The target is an anti-sigma factor antagonist from Actinoplanes.

Target sequence: MIAAILGQMSSNTVVDLEPVSADGLLVATLEGDLDLDSADEVRDTLAAAAKGTGCRYLHVDVSRLGFIDSYALGALVSARNSAAAVGVTLTLIDPSGPVRKAIQVTGLAHVFGLPANE

Starting nanobody, numbered sequentially along its chain: EVQLVESGGGVVQPGRSLRLSCAASGFTFSDYAMHWVRQAPGKGLEWIGYIRPEGRTRYNPSLKSLVTISRDDSTNTLYLQMNSLRAEDTAIYYCAKDKLPYLPSYSLGDLDYWGKGTLVTVSS

The predicted pose of the binder on its target:
Amino acid sequence: MIAAILGQMSSNTVVDLEPVSADGLLVATLEGDLDLDSADEVRDTLAAAAKGTGCRYLHVDVSRLGFIDSYALGALVSARNSAAAVGVTLTLIDPSGPVRKAIQVTGLAHVFGLPANE
Amino acid sequence: EVQLVESGGGVVQPGRSLRLSCAASGFTFSDYAMHWVRQAPGKGLEWIGYIRPEGRTRYNPSLKSLVTISRDDSTNTLYLQMNSLRAEDTAIYYCAKDKLPYLPSYSLGDLDYWGKGTLVTVSS
Repeated sequence: MIAAILGQMSSNTVVDLEPVSADGLLVATLEGDLDLDSADEVRDTLAAAAKGTGCRYLHVDVSRLGFIDSYALGALVSARNSAAAVGVTLTLIDPSGPVRKAIQVTGLAHVFGLPANE
Repeated sequence: EVQLVESGGGVVQPGRSLRLSCAASGFTFSDYAMHWVRQAPGKGLEWIGYIRPEGRTRYNPSLKSLVTISRDDSTNTLYLQMNSLRAEDTAIYYCAKDKLPYLPSYSLGDLDYWGKGTLVTVSS
């Protein structure tokens, strides 16, 4: 947990992975800005976690993510698809205002297990 | 109809600063990320950067130290401040609108409306 923040020194997105629970839940917490500069690394980290940790559910907490661009949103879709390919359900949890609006305008709420907002 | 009109271009000496403006109309300016793009003579389009509705900016790394993008939502105006201008900064400067509200593009093909541009010539 602690070293993950310092270990992300080349990225404007901090990724923190919790241990997989007995129920097969892995929580990944994203903090900062998710954009072209960090999206590939985050995508690959999430995909690797889905494939390598034995989880059944990957909850990606985006409540502390303050920004997303169109490239990064595509990277999250790619991570979700990679997880699904190995039987892992990836969902986004508690998107912030800007991230929630981005998901709404693209129509991607269903892809991430979010309720379709009006 | 969406309209974007750039102004503030002209001839300027090397080492000087220049501020360009882009007057926007025909859409809810405050909901969209806005971009600056330039094209030097005989060259392709070069993305300069963008500014989101909440004021957050992102810049082309090669230009980051030379430019500042700002916006005034009360006057629907986008600005580009350029400092320490060099001959290679001679170009037509365009403002452009993102296609979708609240989701900045990383690709120029996703910018749906462009101004006609304003020419900046940096010459001794």

All structures and outcomes here are computed rather than measured, so read every effect on binding as a prediction.

## Step 1: S105N

What happens when the binder's CDR3 takes the swap S105N?

Predicted affinity falls. Asparagine offers a longer polar side chain than serine, but neither version is placed reliably on the target, so no contact explains the difference. The starting design remains the baseline.

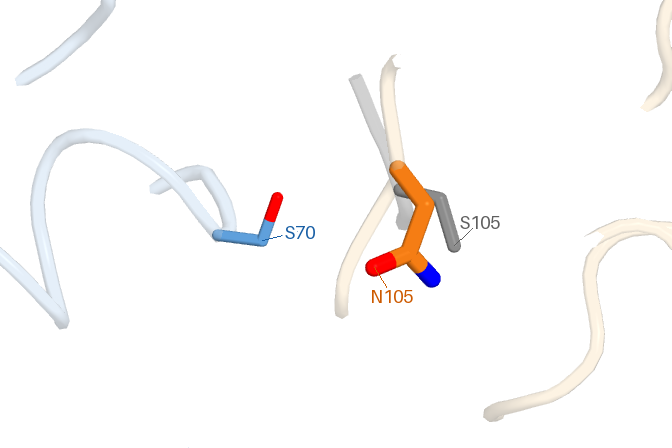
S105N is shown with target S70, with the old side chain in gray, the new one in orange and target residues in blue. The close-ups each come from a single predicted structure, whose polar contacts are dashed; the text goes by what most predictions agree on, which may be fewer bonds.

## Step 2: L100R and Y102F

How does the binder fare with L100R and Y102F together in CDR3?

The pair comes out behind in the prediction and is dropped. One swap adds a positive charge and the other removes a hydroxyl from an aromatic ring. With no dependable binding geometry before or after, the loss cannot be traced to either.

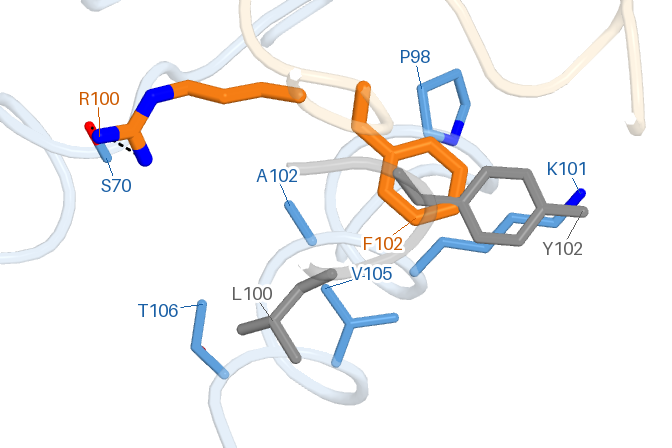
L100R and Y102F are shown with target S70, P98, K101, A102, V105 and T106.

## Step 3: Y102R

What does Y102R do on its own?

It gives a predicted loss, and the baseline keeps Y102. An aromatic ring becomes a flexible, positively charged side chain, but the binder's placement is too uncertain to say what either touches.

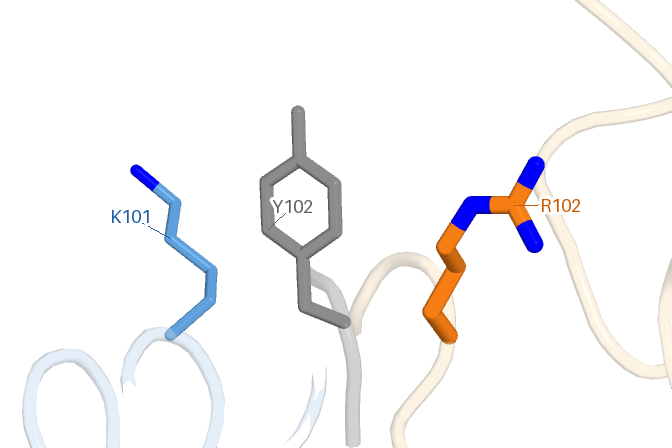
Y102R is shown with target K101.

## Step 4: Y106E

How does an acidic residue in CDR3, through Y106E, compare with the baseline?

Predicted affinity falls, so the swap is set aside. Trading the large ring for a carboxylate leaves the complex unresolved, with no contacts to account for the result.

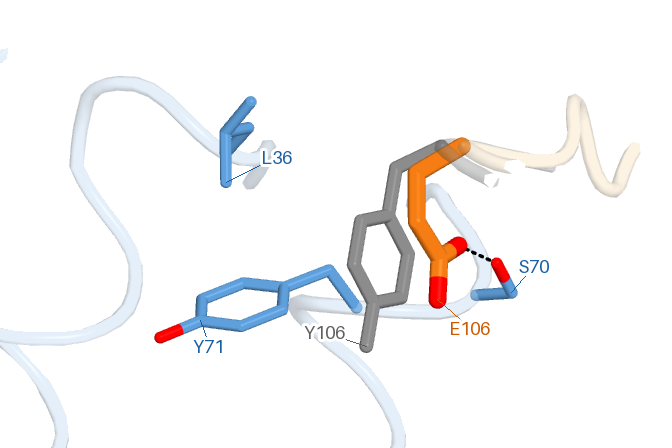
Y106E is shown with target L36, S70 and Y71.

## Step 5: Y102K

What follows from putting lysine in CDR3 with Y102K?

This variant also comes out behind in the prediction. Both positively charged replacements trail the binder's original tyrosine, though without a trustworthy structure the reason stays open. The baseline is unchanged.

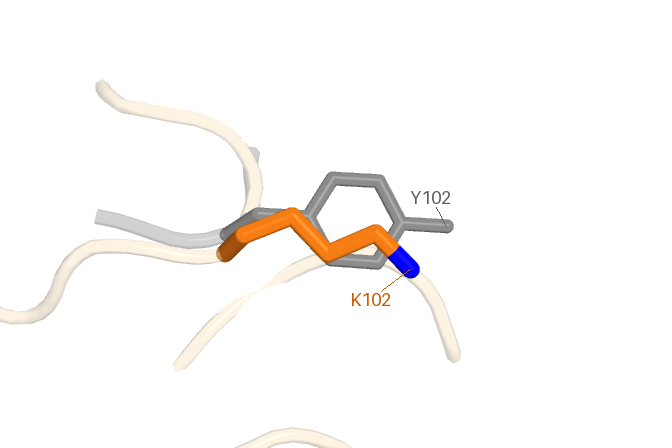
Y102K is shown with the old binder laid onto the new pose and no target residue near enough to draw.

## Step 6: R58G

What is the effect of R58G in the binder's CDR2?

The result is a predicted loss, and R58 stays. Glycine removes a charged side chain and allows more backbone freedom. Neither design docks convincingly, so these effects cannot be told apart.

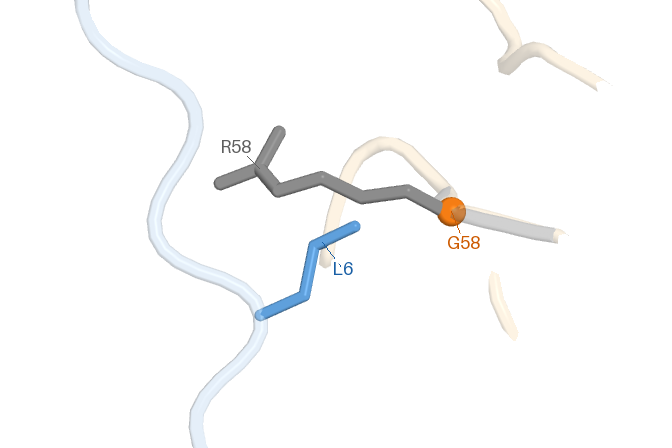
R58G is shown with target L6, with the old binder laid onto the new pose.

## Step 7: R52T and Y106P

How do R52T in CDR2 and Y106P in CDR3 fare together?

Predicted affinity rises, and the pair becomes the baseline. For the first time the binder has a credible position on the target. Its P106 rests against target L36, D69 and Y71, while its T52 only grazes target F67.

Proline supplies a compact nonpolar ring and restricts the backbone, which may hold CDR3 in a shape that suits this surface. Removing the long arginine could also ease the fit. Because the swaps arrive together, neither can take the credit alone.

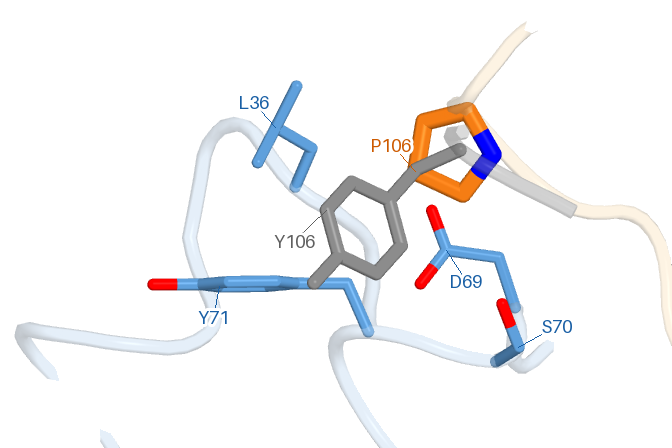
Y106P is shown with target L36, D69, S70 and Y71.

## Step 8: L103P

What does another CDR3 proline, L103P, do to this baseline?

It brings a predicted loss and is not kept. Binder L103 lies against target D69, S70 and L73. Proline retains D69 and S70 but exchanges L73 for A102 and T106.

The change also spreads. Binder W47 and Y50 now meet target L36, and Y50 hydrogen bonds to target D69, while binder P106 loses its contacts with both. The new interactions apparently do not make up for the disturbed CDR3 packing.

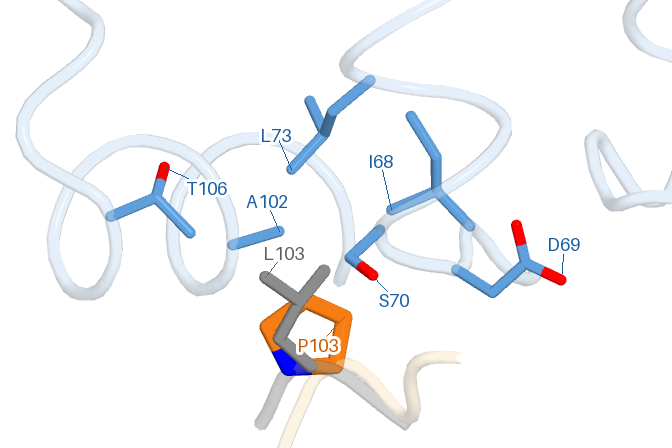
L103P is shown with target I68, D69, S70, L73, A102 and T106.

## Step 9: P101L and L103F

What happens with larger hydrophobic residues in CDR3, P101L and L103F?

Predicted affinity falls sharply, and the baseline stands. Before the swaps, binder P101 just brushes target V105, and binder L103 sits against target D69, S70 and L73. Afterward the binder has no reliable placement. Losing proline might loosen the loop and phenylalanine might crowd the interface, but this step does not separate the two.

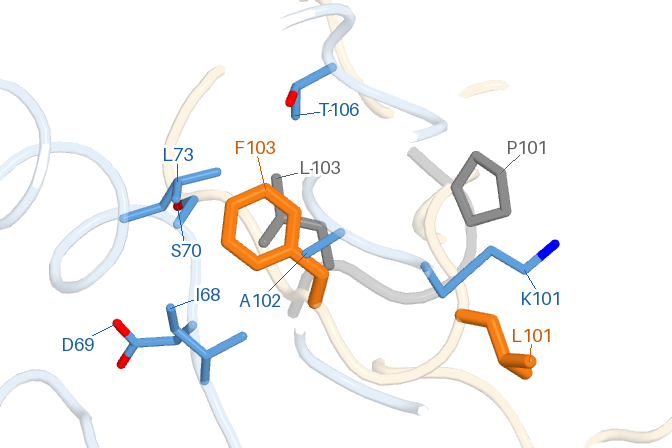
P101L and L103F are shown with target I68, D69, S70, L73, K101, A102 and T106.

## Step 10: L103F

How does L103F fare when binder P101 is left in place?

It comes out behind in the prediction, so L103 stays. This swap alone is enough to make the docking uncertain. A broad, rigid ring may fit less well than branched leucine against target D69, S70 and L73. The loss is smaller than in step 9, suggesting that P101L adds a cost in that pairing.

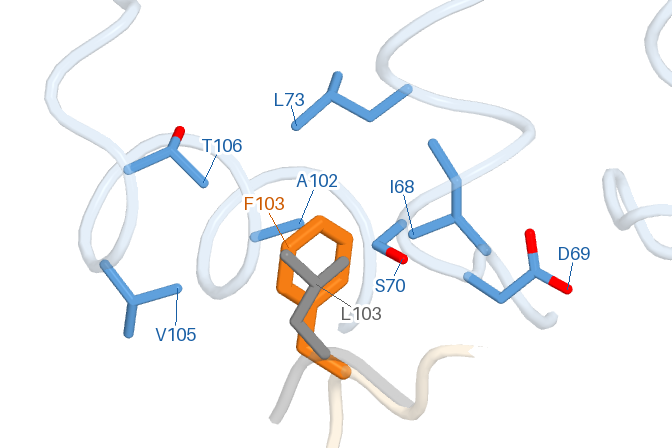
L103F is shown with target I68, D69, S70, L73, A102, V105 and T106.

## Step 11: L103V and P104R

What comes of the neighboring swaps L103V and P104R?

They produce a large predicted loss and are discarded. In the baseline, binder P104 nestles against target F67 and D69, and its backbone hydrogen bonds to the backbone of target S70. The variant no longer settles into a dependable complex.

Valine may be too short to reach target L73 as leucine does, and arginine may release the backbone shape that supports the hydrogen bond. Either or both could be responsible.

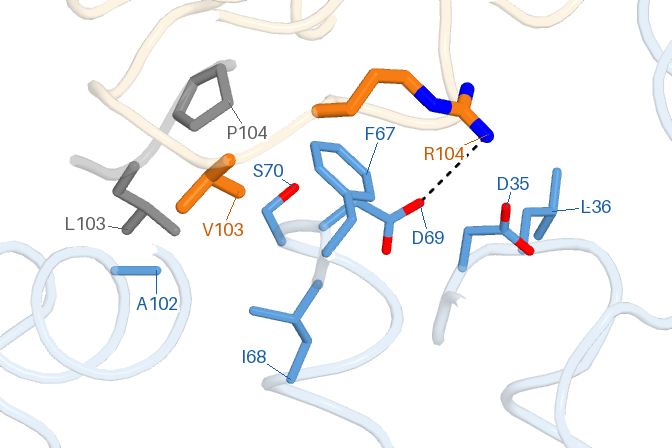
L103V and P104R are shown with target D35, L36, F67, I68, D69, S70 and A102.

## Step 12: T52F

What does an aromatic ring in CDR2, through T52F, change?

Predicted affinity rises, and F52 joins the baseline. Where threonine hardly reaches target F67, phenylalanine presses against both F67 and P98. Binder L103 also picks up a contact with target A102. Aromatic and proline rings are good packing partners for phenylalanine, so fuller coverage of this nonpolar patch is a likely explanation.

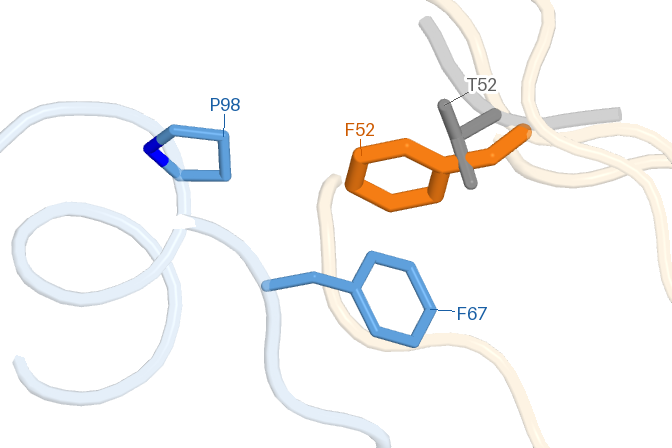
T52F is shown with target F67 and P98.

## Step 13: S105N

How does S105N, the swap from step 1, fare on the present baseline?

This time it comes out ahead in the prediction and is carried forward. Binder S105 makes only glancing contact with target S70, whereas N105 forms a hydrogen bond to it, plausibly because its amide reaches farther.

The same swap is a predicted loss in the starting design. A reasonable inference is that asparagine helps only once the rest of the binder, now carrying F52 and P106, holds it near a partner.

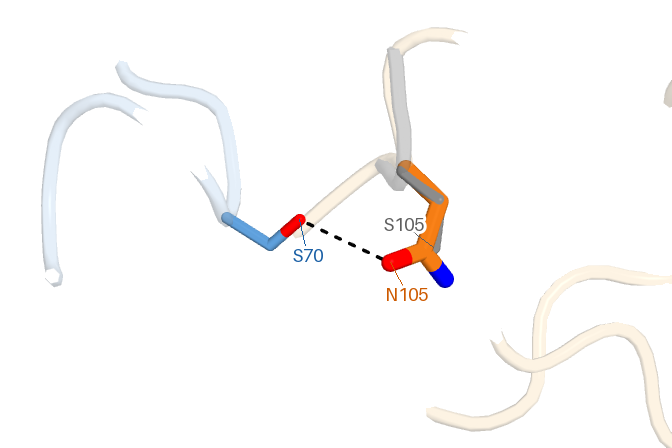
S105N is shown with target S70.

## Step 14: R56I and R58G

What happens when R56I and R58G replace two arginines in CDR2?

Predicted affinity falls steeply, and both arginines are retained. In the baseline, binder R56 forms a salt bridge with target D33 and lies along D33 and F67. Binder R58 forms another with target D37 and leans on L36.

The swaps remove both positive charges facing this acidic loop, and the variant cannot be placed with confidence. Lost charge pairing and packing probably contribute, although each swap's share is unknown. R58G alone is also a predicted loss in step 6, but on a different baseline.

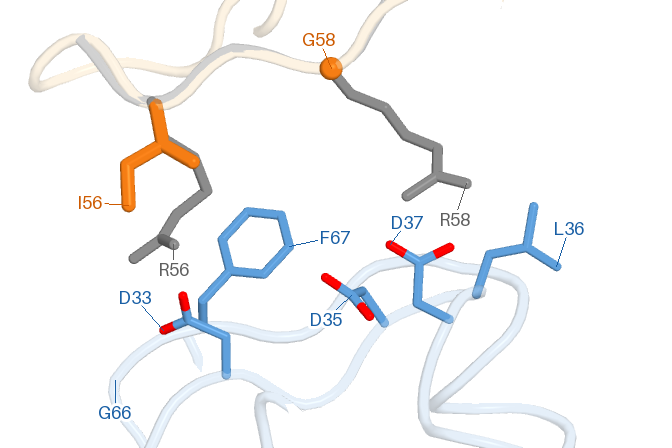
R56I and R58G are shown with target D33, D35, L36, D37, G66 and F67, with the variant laid onto the earlier design's pose.

## Step 15: F52R

What is the effect of F52R, which restores the binder's original residue there?

The variant comes out far behind in the prediction, and F52 stays. Binder R52 makes a salt bridge with target D33 and still contacts F67, but the contact with target P98 is gone. Binder R56 also loses its packing against target F67, while binder L100 gains a contact with target V105.

An added salt bridge therefore need not bring a predicted gain. Arginine probably covers the nonpolar patch less well than phenylalanine, and it may compete with binder R56 around target D33 and F67.

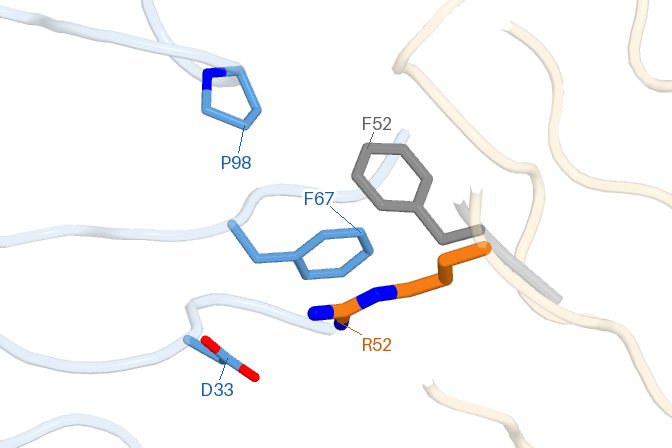
F52R is shown with target D33, F67 and P98.

## The resulting design and the target's preferences

The best design overall is the baseline from step 13, which differs from the start by R52F, S105N and Y106P. It comes out far ahead of the starting nanobody in the prediction, with moderate confidence in its modeled interface.

Final sequence: EVQLVESGGGVVQPGRSLRLSCAASGFTFSDYAMHWVRQAPGKGLEWIGYIFPEGRTRYNPSLKSLVTISRDDSTNTLYLQMNSLRAEDTAIYYCAKDKLPYLPNPSLGDLDYWGKGTLVTVSS

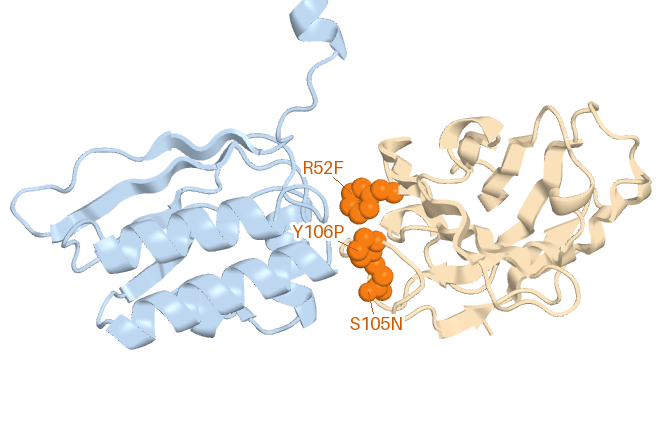
The whole final complex is shown with the target in pale blue, the binder in pale orange and the side chains that differ from the start as orange spheres.

In the binder's CDR2, the predictions favor an aromatic F52 against target F67 and P98. They also favor keeping R56 and R58, whose long, positively charged side chains pair with target D33 and D37 while lying against F67 and L36.

In CDR3, they favor a closely fitted, mostly nonpolar stretch. Binder L103 supplies a branched aliphatic side chain that meets target I68, D69, S70, L73 and A102 in the final model. The compact rings of binder P104 and P106 together cover target L36, F67, D69 and Y71. Target S70 takes hydrogen bonds from the binder's P104 backbone and from N105, a polar residue favored only once the surrounding interface is in place. Binder Y102 rests against target K101, although its replacements are tried only before a reliable complex emerges.

The predictions disfavor arginine at binder position 52, proline or phenylalanine at 103, and the paired swaps that remove R56 and R58 or L103 and P104. Overall, they favor snug nonpolar packing around target F67 to L73, with positive charge at binder positions 56 and 58 facing the acidic loop.